Our target is a putative pterin-4-alpha-carbinolamine dehydratase from Bacteria, and our binder is a nanobody, a single antibody domain that reaches out with three loops, CDR1, CDR2 and CDR3. Everything said here about shape and binding is computed; nobody has measured any of it.

Target sequence: MPGRGKRAKAPAKAKAGKSTSGLTGWNKVSGRDAIAKTFVFPDFNQAFSFMGRVAMEAERLGHHPEWRNDYNRVEVTLTTHKVGRVTSRDIAFAKIIDQLAGLA

Starting binder: DVQLVESGGGLVQPGGSLRLSCAASGRAVSLNVMGWFRQAPGKEREFVVAILRGGNTLDAVSLEGRFTISRDNAKNTVYLQINSLRPEDTAVYYCASASRSHVFLFGTAEGYEYWGQGTLVTVSS

Folding the sequences together gives this model.
């Protein structure tokens, strides 16, 4: 096909760091296709309240995190288990979680 | 006590590459979590990448995989390879280490006990 393989994917892809550019504080763990972020709160009540808000969104979206809580800290890990990798669902959920952390 | 000394900073062109070094003393880099942070003018210190004791890495997603950490145990040194440099990468880059396994905090400055003095990377626009 003319032009299809030539340039197509525009460079834009790289700059399209848009898929992840707004994910400040989220980190990729090597050896596993997942992203993770640790949230720190003033106390346990605020950490737990945050978890409650995240849990409500997880249930609404049908998409749930792997997470750990240690007193005022919550580590959230996102991946799409069905396919074993980070997908747009994980990216979208990460943004929602960031917004919810801001309400604490 | 651990001492960390960064080197390799300098002026580079956009699209270029640079490798920073962090020479450690006092404790083997293989026994610590080693991380790289950066601070651009007027901004808060930002996590870049870390290597854990087991060799797994933790990479800031927002940086799109352009930053790679590696470790040379024989030289007791960690490296930061920076590829496809952009003007936005202009910052002072800091090496940091932590002796405790606090996985919750390794993507934050609070998780690190020892810091180097930093090395300046300037990417011309």
């Amino acid at each position: 096909m003319p032009g299809r393989g030539k340039r197509a994917k525009a460079p834009a892809k790289a700059k399209a760091g848009k898929s992840t550019s707004g994910l400040t504080g989220w980190n990729k763990v090597s050896g596993r296709d997942a992203i993770a972020k640790t949230f720190v709160f003033p106390d346990f009540n605020q950490a737990f309240s945050f978890m409650g808000r995240v849990a409500m969104e997880a249930e609404r979206l049908g998409h749930h995190p792997e997470w750990r809580n240690d007193y005022n800290r919550v580590e959230v890990t996102l991946t799409t288990h069905k396919v074993g990798r980070v997908t747009s669902r994980d990216i979208a959920f990460a943004k929602i979680i960031d917004q919810l952390a801001g309400l604490a | 006590d651990v001492q960390l000394v960064e080197s390799g900073g300098g002026l580079v062109q956009p699209g270029g590459s640079l490798r920073l070094s962090c020479a450690a003393s006092g404790r083997a880099v293989s026994l610590n979590v080693m991380g790289w942070f950066r601070q651009a003018p007027g901004k808060e210190r930002e996590f870049v990448v870390a290597i854990l004791r087991g060799g797994n890495t933790l990479d800031a997603v927002s940086l799109e995989g352009r930053f790679t950490i590696s470790r040379d145990n024989a030289k007791n040194t960690v490296y930061l390879q920076i590829n496809s440099l952009r003007p936005e990468d202009t910052a002072v880059y800091y090496c940091a280490s932590a002796s405790r396994s606090h996985v919750f905090l390794f993507g934050t400055a609070e998780g690190y006990e020892y810091w180097g003095q930093g090395t300046l990377v300037t990417v011309s626009s």

Residues are numbered straight along each chain, not by an antibody scheme. How does the starting design sit? The model cannot say: it finds no placement on the target that it trusts, so no contact of this binder can be named with confidence. This design is our first reference. Each mutant is built on the current reference and takes its place only if it is predicted to bind better.

Problem: Take two neighbors in CDR2, L58 and D59. The mutations are L58R and D59S, so a greasy side chain becomes a positive one and a negative one becomes small and neutral. Neither old residue has a trusted contact. What happens to binding?

Solution: The pair is predicted to be damaging, and the reference stays. The mutant has no reliable placement either, so the contacts cannot tell us why. Perhaps a greasy residue suits position 58 better than a charged one, but D59S changes at the same time.

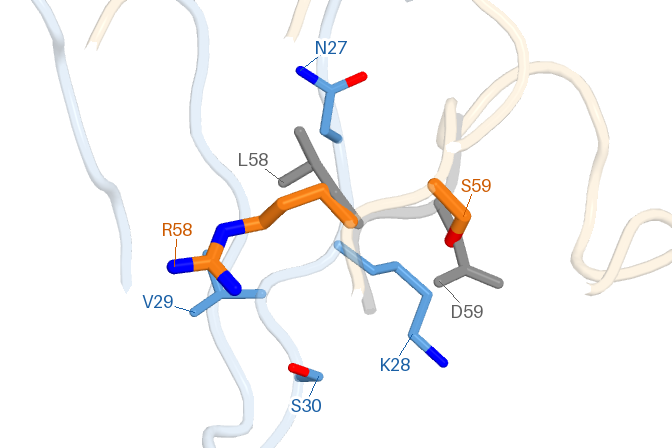
L58R and D59S near the target's N27, K28, V29 and S30, with old side chains gray, new ones orange and the target blue. These views use one predicted model apiece and draw its polar contacts as dashes; only those that persist from model to model count as bonds in the text.

Problem: Now D59 loses its side chain altogether, by D59G, while F104 in CDR3 shrinks from an aromatic ring to a small branched chain, by F104V. Again the reference offers no dependable contacts for either. Does the binder miss them?

Solution: Predicted affinity falls, and the reference is kept. With no settled pose before or after, the loss is unexplained at the level of contacts. A smaller residue at 104 offers less surface to bury, which may matter, though the two mutations cannot be separated.

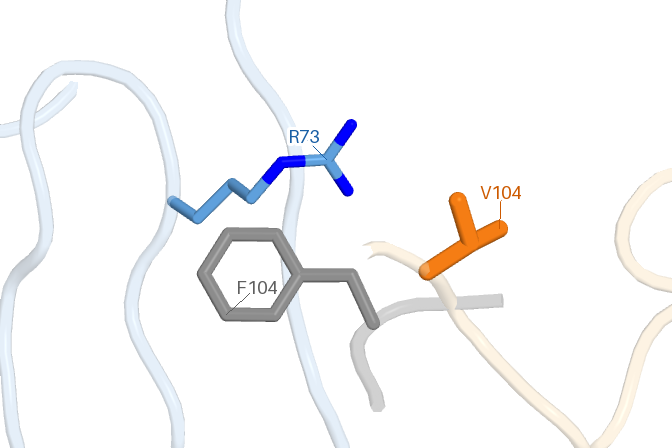
F104V near the target's R73, with the old binder laid onto the new pose.

Problem: Suppose the greasy character at 58 is preserved and only its shape changes, by L58I, while L105 in CDR3 takes on a positive charge, by L105R. The old contacts are still unknown. Is this mutant better, worse or neither?

Solution: Neither: the two mutations together are tolerated, with predicted affinity about level. No gain means no replacement, so the reference stands. The pose remains uncertain. Isoleucine is close to leucine in size and greasiness, which may be why little changes, but two opposing effects could also cancel.

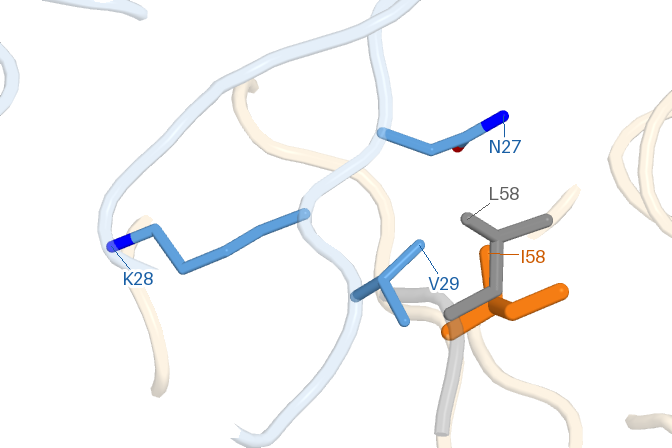
L58I near the target's N27, K28 and V29.

Problem: Next come A28T in CDR1 and T108L in CDR3. One swaps a small greasy residue for a small polar one; the other does the reverse and adds bulk. Neither A28 nor T108 has a contact we can rely on. Which way does binding go?

Solution: This mutant is predicted to be advantageous, and it becomes the new reference, carrying T28 and L108. A trusted picture also appears. L108 rests against the target's T38, while T28 makes no lasting contact. The greasy contact at 108 is a plausible source of the gain, though the pair was never split.

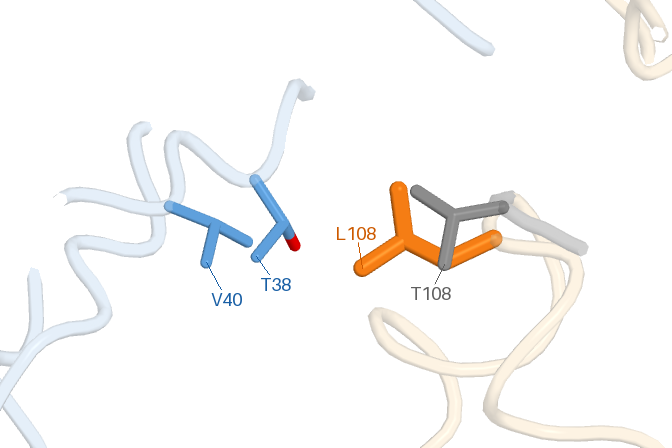
T108L near the target's T38 and V40.

Problem: With a pose in hand, we can ask about real neighbors. R53 in CDR2 has no steady partner on the target, and G107 in CDR3 only grazes the target's N27. The mutations are R53G and G107S. Can such lightly engaged positions matter?

Solution: Very much, it seems: the mutant is predicted to be strongly damaging, and the reference holds. The trusted placement disappears, so there are no new contacts to read. Even serine's small side chain may be unwelcome at 107, but R53G could share the blame.

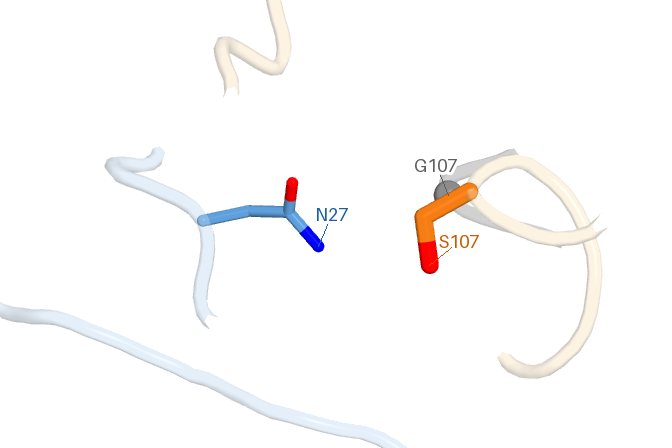
G107S near the target's N27.

Problem: Stay in CDR2. G54 has no steady contact, and N56 makes only a glancing one with the target's S30. What do G54D, which adds a negative charge, and N56R, which adds a long positive side chain, do here?

Solution: Predicted affinity rises, so D54 and R56 join the reference. R56 now lies against the target's V29, and the binder's S62 settles against S21. D54 still touches nothing steadily. Arginine's long carbon chain probably lets it cover the valine, where asparagine is too short.

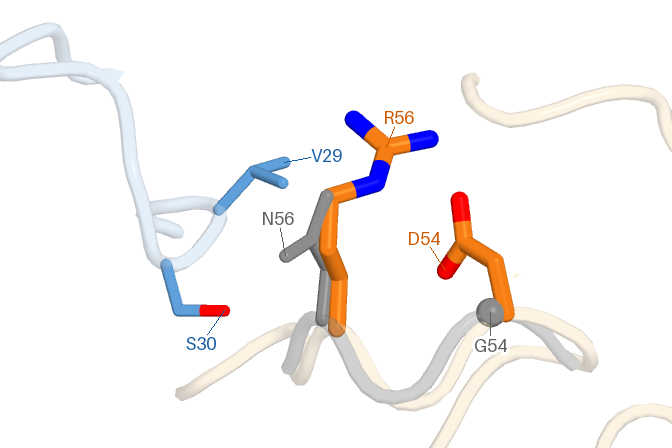
N56R and G54D near the target's V29 and S30.

Problem: Return to CDR3, where G107 brushes N27 and L108 sits against T38. The mutations are G107P, which stiffens the chain, and L108I, which keeps the grease but moves the branch. Does the loop accept them?

Solution: It does not, by a wide margin: predicted affinity falls sharply and the reference is unchanged. Yet P107 presses against N27 and I108 still covers T38. What goes missing is the contact between the binder's L105 and the target's R73. Proline's rigidity may disturb the loop, a cost that one added contact does not repay.

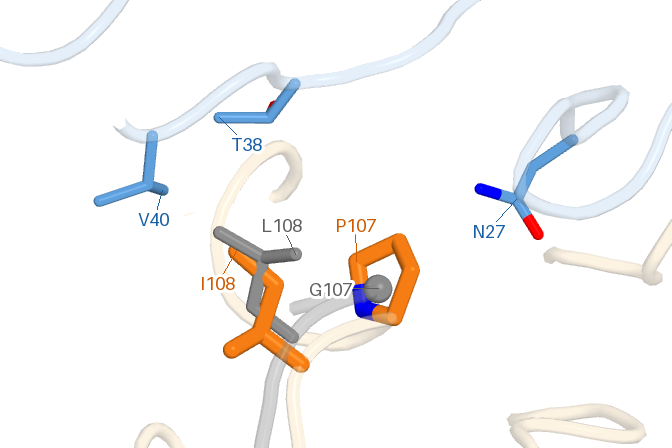
L108I and G107P near the target's N27, T38 and V40.

Problem: Here is a single mutation, L108R. The leucine covers T38, and arginine could reach further and make hydrogen bonds. Is a new polar bond worth the greasy side chain?

Solution: Not in this prediction. The mutation is damaging, and L108 remains in the reference. The arginine side chain does bond to the backbone of T38 and touches T38 and V40, and the binder's T57 gains a hydrogen bond to S30. But the salt bridge from the binder's E110 to the target's R73 is lost. The added positive charge may disturb that pairing, outweighing the gains.

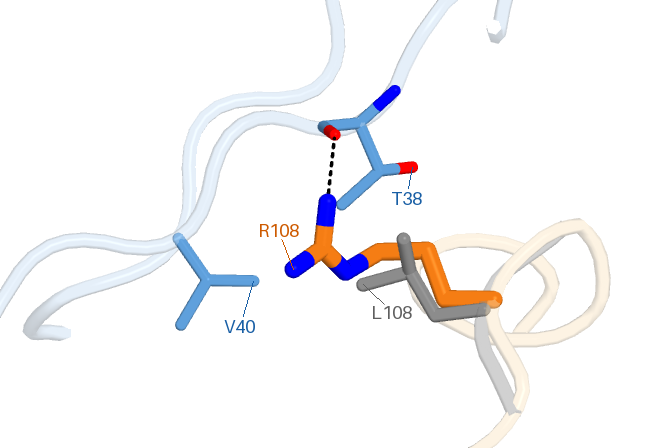
L108R near the target's T38 and V40, with the old binder laid onto the new pose.

Problem: R56 covers V29. F104 gives a backbone hydrogen bond to T38, while its ring lies against E75. Let R56A cut the first side chain short and F104D turn the second into a negative charge. What is the result?

Solution: The combination is predicted to be damaging, and neither mutation is kept. A56 only skims S30. D104 keeps the backbone bond and even forms a salt bridge with the target's R68, but it also sits near E75, which carries the same charge. That repulsion, with the loss of the ring, may offset the new salt bridge; the lost cover on V29 may count too.

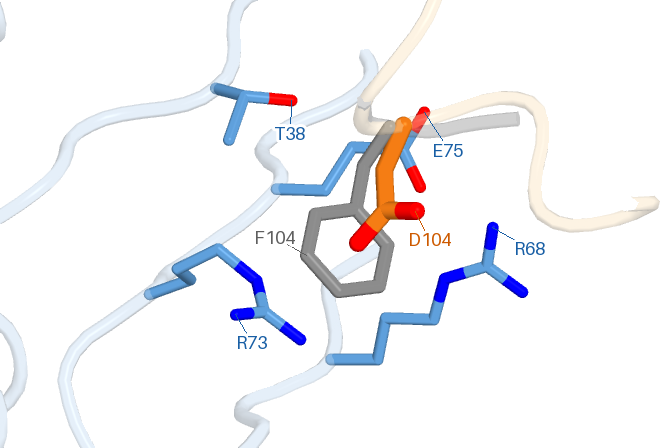
F104D near the target's T38, R68, R73 and E75, with the old binder laid onto the new pose.

Problem: G107 lightly meets N27, and E110 forms a salt bridge with R73. The mutations are G107L, adding bulk, and E110R, reversing the charge. How does the target respond?

Solution: Predicted affinity drops steeply, and the reference survives. The model no longer finds a dependable pose. An arginine at 110 would face the target's R73 with like charge, a likely part of the trouble, although the bulk at 107 cannot be ruled out.

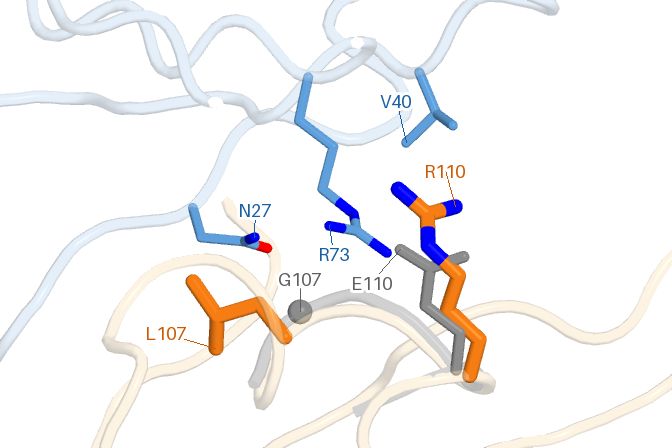
G107L and E110R near the target's N27, V40 and R73, with the variant laid onto the earlier pose.

Problem: L58 nestles against N27 and V29, while F104 keeps its bond to T38 and its contact with E75. Consider L58N, greasy to polar, with F104Y, which merely adds a hydroxyl to the ring. Is the interface forgiving?

Solution: This mutant is predicted to be severely damaging, so both old residues stay. No trusted placement remains to show new contacts. Asparagine is a poor greasy partner for V29, which may explain some of the loss; how much belongs to the tyrosine is open.

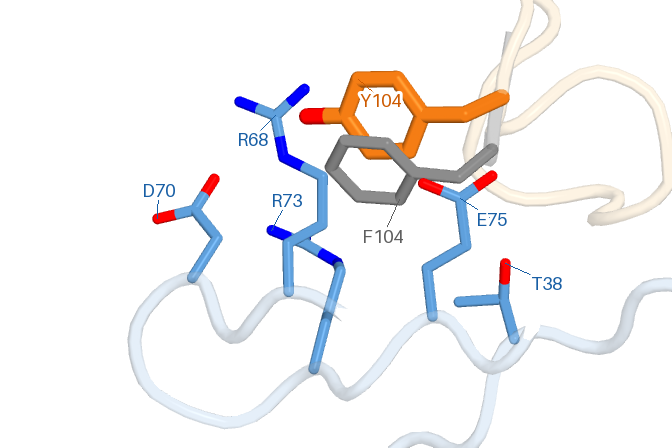
F104Y near the target's T38, R68, D70, R73 and E75, with the variant laid onto the earlier pose.

Problem: R56 covers V29, and D59 pairs with K28, backbone to backbone. Both now become glutamine, by R56Q and D59Q: polar, but uncharged. Does binding survive the change?

Solution: It weakens: predicted affinity falls, and the reference stays put. Q59 keeps the backbone pairing with K28, while Q56 has only light contact with V29 and S30. Glutamine is shorter than arginine, so thinner cover on V29 is a reasonable suspect, though D59Q may contribute.

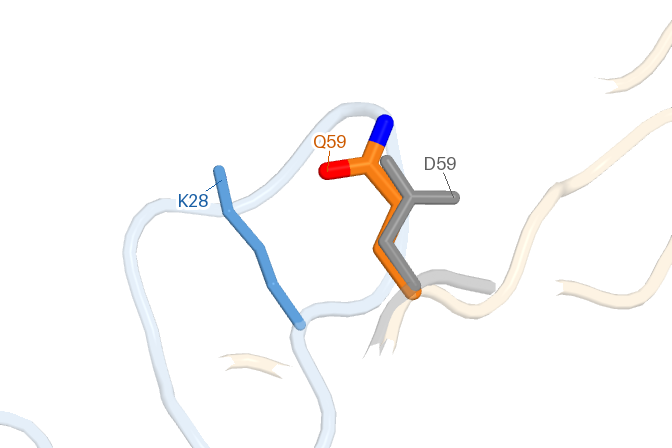
D59Q near the target's K28.

Problem: In CDR3, L105 leans on R73 and L108 on T38. The mutations are L105K, which brings in a positive charge, and L108F, which swaps one greasy side chain for a larger, aromatic one. Would you accept this mutant?

Solution: The prediction says no: the pair is damaging, and the reference is retained. F108 still covers T38, but K105 comes near R73 with the same charge. The F104 backbone bond to T38 and the E110 salt bridge with R73 both vanish. Repulsion at R73 is one likely reason; the bulk of phenylalanine may be another.

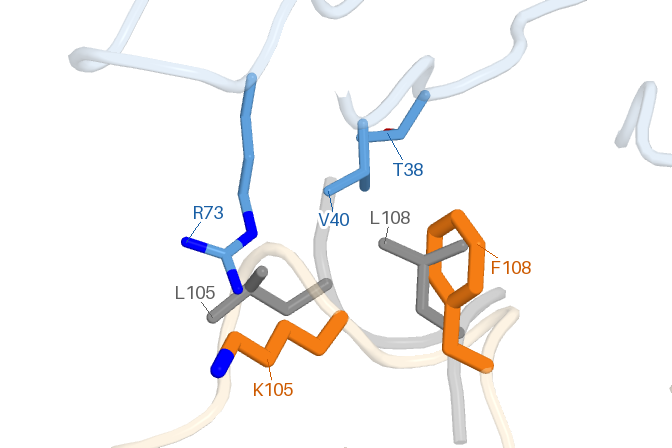
L108F and L105K near the target's T38, V40 and R73.

Problem: F104Y returns, now beside L58G. Recall that L58 fills space against N27 and V29, and that F104 bonds to T38 and covers E75. What follows when the leucine side chain is removed?

Solution: A large predicted loss follows, and the reference does not move. G58 just grazes K28 and V29, and Y104 now rests on T38. The binder's F106 gains a backbone bond to N27, but R56, S62 and L105 lose their contacts with V29, S21 and R73. Glycine has no side chain to bury, so an emptied spot at 58 may loosen its surroundings; the tyrosine's share is unknown.

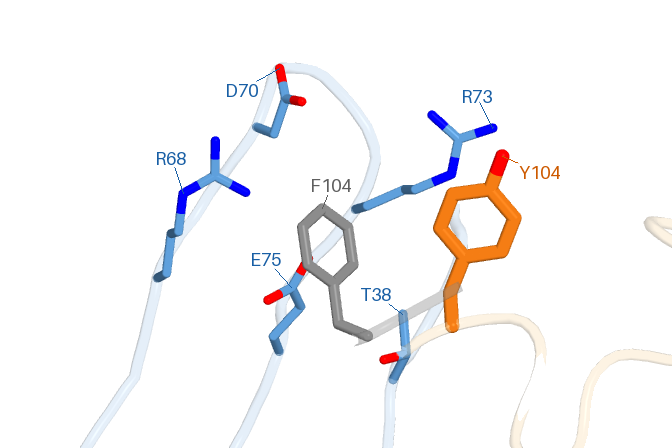
F104Y near the target's T38, R68, D70, R73 and E75.

Problem: If position 58 needs grease, why not more of it? The mutation L58F, made alone, puts a bulky ring where leucine meets N27 and V29. Does the extra surface help?

Solution: No, the mutation is predicted to be highly damaging, and L58 remains. The reliable pose is lost, so there is no new contact to inspect. The ring is probably too large for a spot that leucine fills.

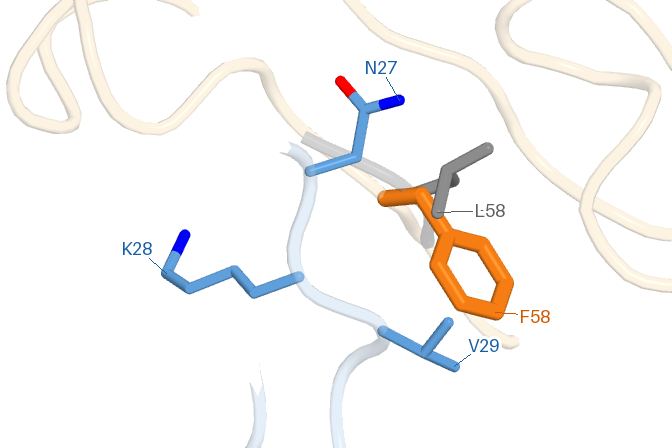
L58F near the target's N27, K28 and V29, with the variant laid onto the earlier pose.

Problem: F106 in CDR3 has no steady contact with the target. The single mutation F106L trades its ring for a smaller greasy side chain. Should anything change?

Solution: Something does: the mutation is predicted to be advantageous, and L106 enters the reference. Still, L106 makes no steady target contact either. The contacts do not account for the gain; an effect on the loop's own packing is possible, but not shown.

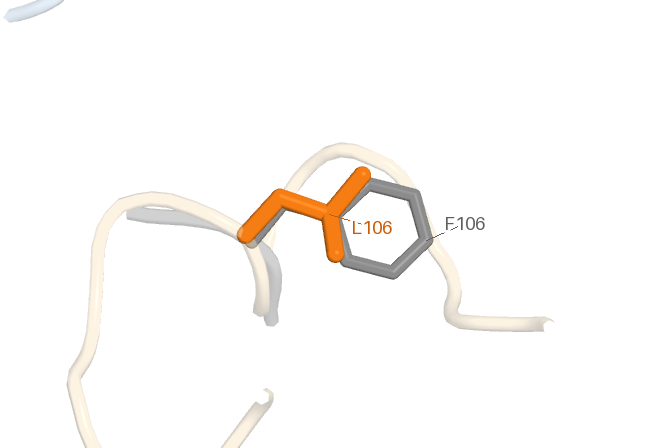
F106L, with no target residue close enough to be drawn.

Problem: V33 in CDR1 has no steady partner, and H102 in CDR3 barely reaches E75. The mutations are V33A, which trims a side chain, and H102D, which places a negative charge near a negative target residue. What do you expect?

Solution: Predicted affinity rises, and A33 and D102 are carried forward. A33 still lacks a steady contact, and D102 does lie near the like-charged E75, which by itself should be unfavorable. Meanwhile the binder's V103 comes to rest on V29. That greasy contact may help, but the contacts do not fully explain the gain.

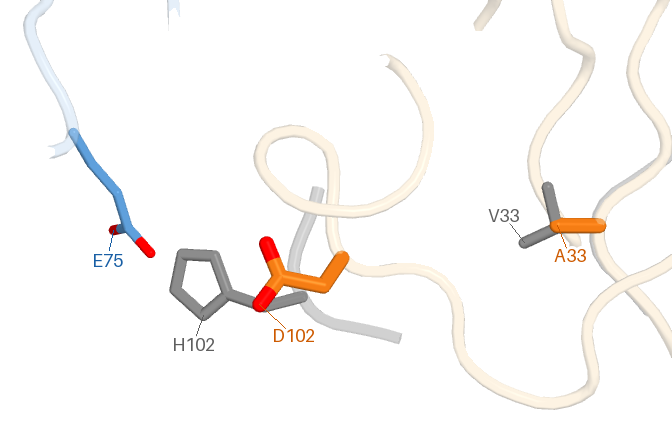
H102D and V33A near the target's E75.

This mutant is the best design overall, with predicted binding far better than the start and a pose the model trusts. It combines A28T, V33A, G54D, N56R, H102D, F106L and T108L.

Final binder: DVQLVESGGGLVQPGGSLRLSCAASGRTVSLNAMGWFRQAPGKEREFVVAILRDGRTLDAVSLEGRFTISRDNAKNTVYLQINSLRPEDTAVYYCASASRSDVFLLGLAEGYEYWGQGTLVTVSS

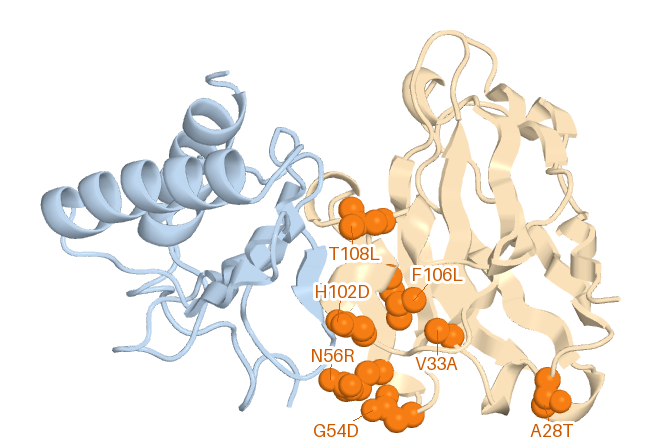
The whole final complex, with the target pale blue, the binder pale orange and the side chains that differ from the start shown as orange spheres.

So what does this target want from a binder? Around N27 and V29, the predictions favor a greasy side chain of leucine's size at 58. Phenylalanine alone is very costly there, and asparagine, glycine and arginine all appear in losing pairs. Isoleucine looks tolerable, but only in a pair tested before the pose was clear. At 56, a long arginine over V29 is favored; alanine and glutamine do worse, each with a companion mutation.

Around T38, leucine at 108 is the best choice seen. Arginine alone is worse, and isoleucine and phenylalanine come in losing pairs. Phenylalanine at 104 adds a backbone bond to T38 and cover on E75; valine, aspartate and tyrosine all accompany losses. Near R73, the predictions favor a negative charge at 110 and advise against new positive charge close by. Glycine is the safer choice at 107, since serine, proline and leucine all fall in heavily losing pairs.

Framework residues also carry the edge of the interface: V61 covers T20, L23, W26, N27 and K28 and bonds through its backbone to T20 and W26, while the E64 side chain bonds to the backbone of S21. These two are never varied, so keeping them is prudent rather than proven. D59 pairs with K28 through its backbone, and every mutant that changes it does worse, always alongside another mutation. Finally, aspartate at 102 belongs to a winning pair despite its nearness to E75, so it is no license to add negative charge there: at 104, aspartate belongs to a losing one.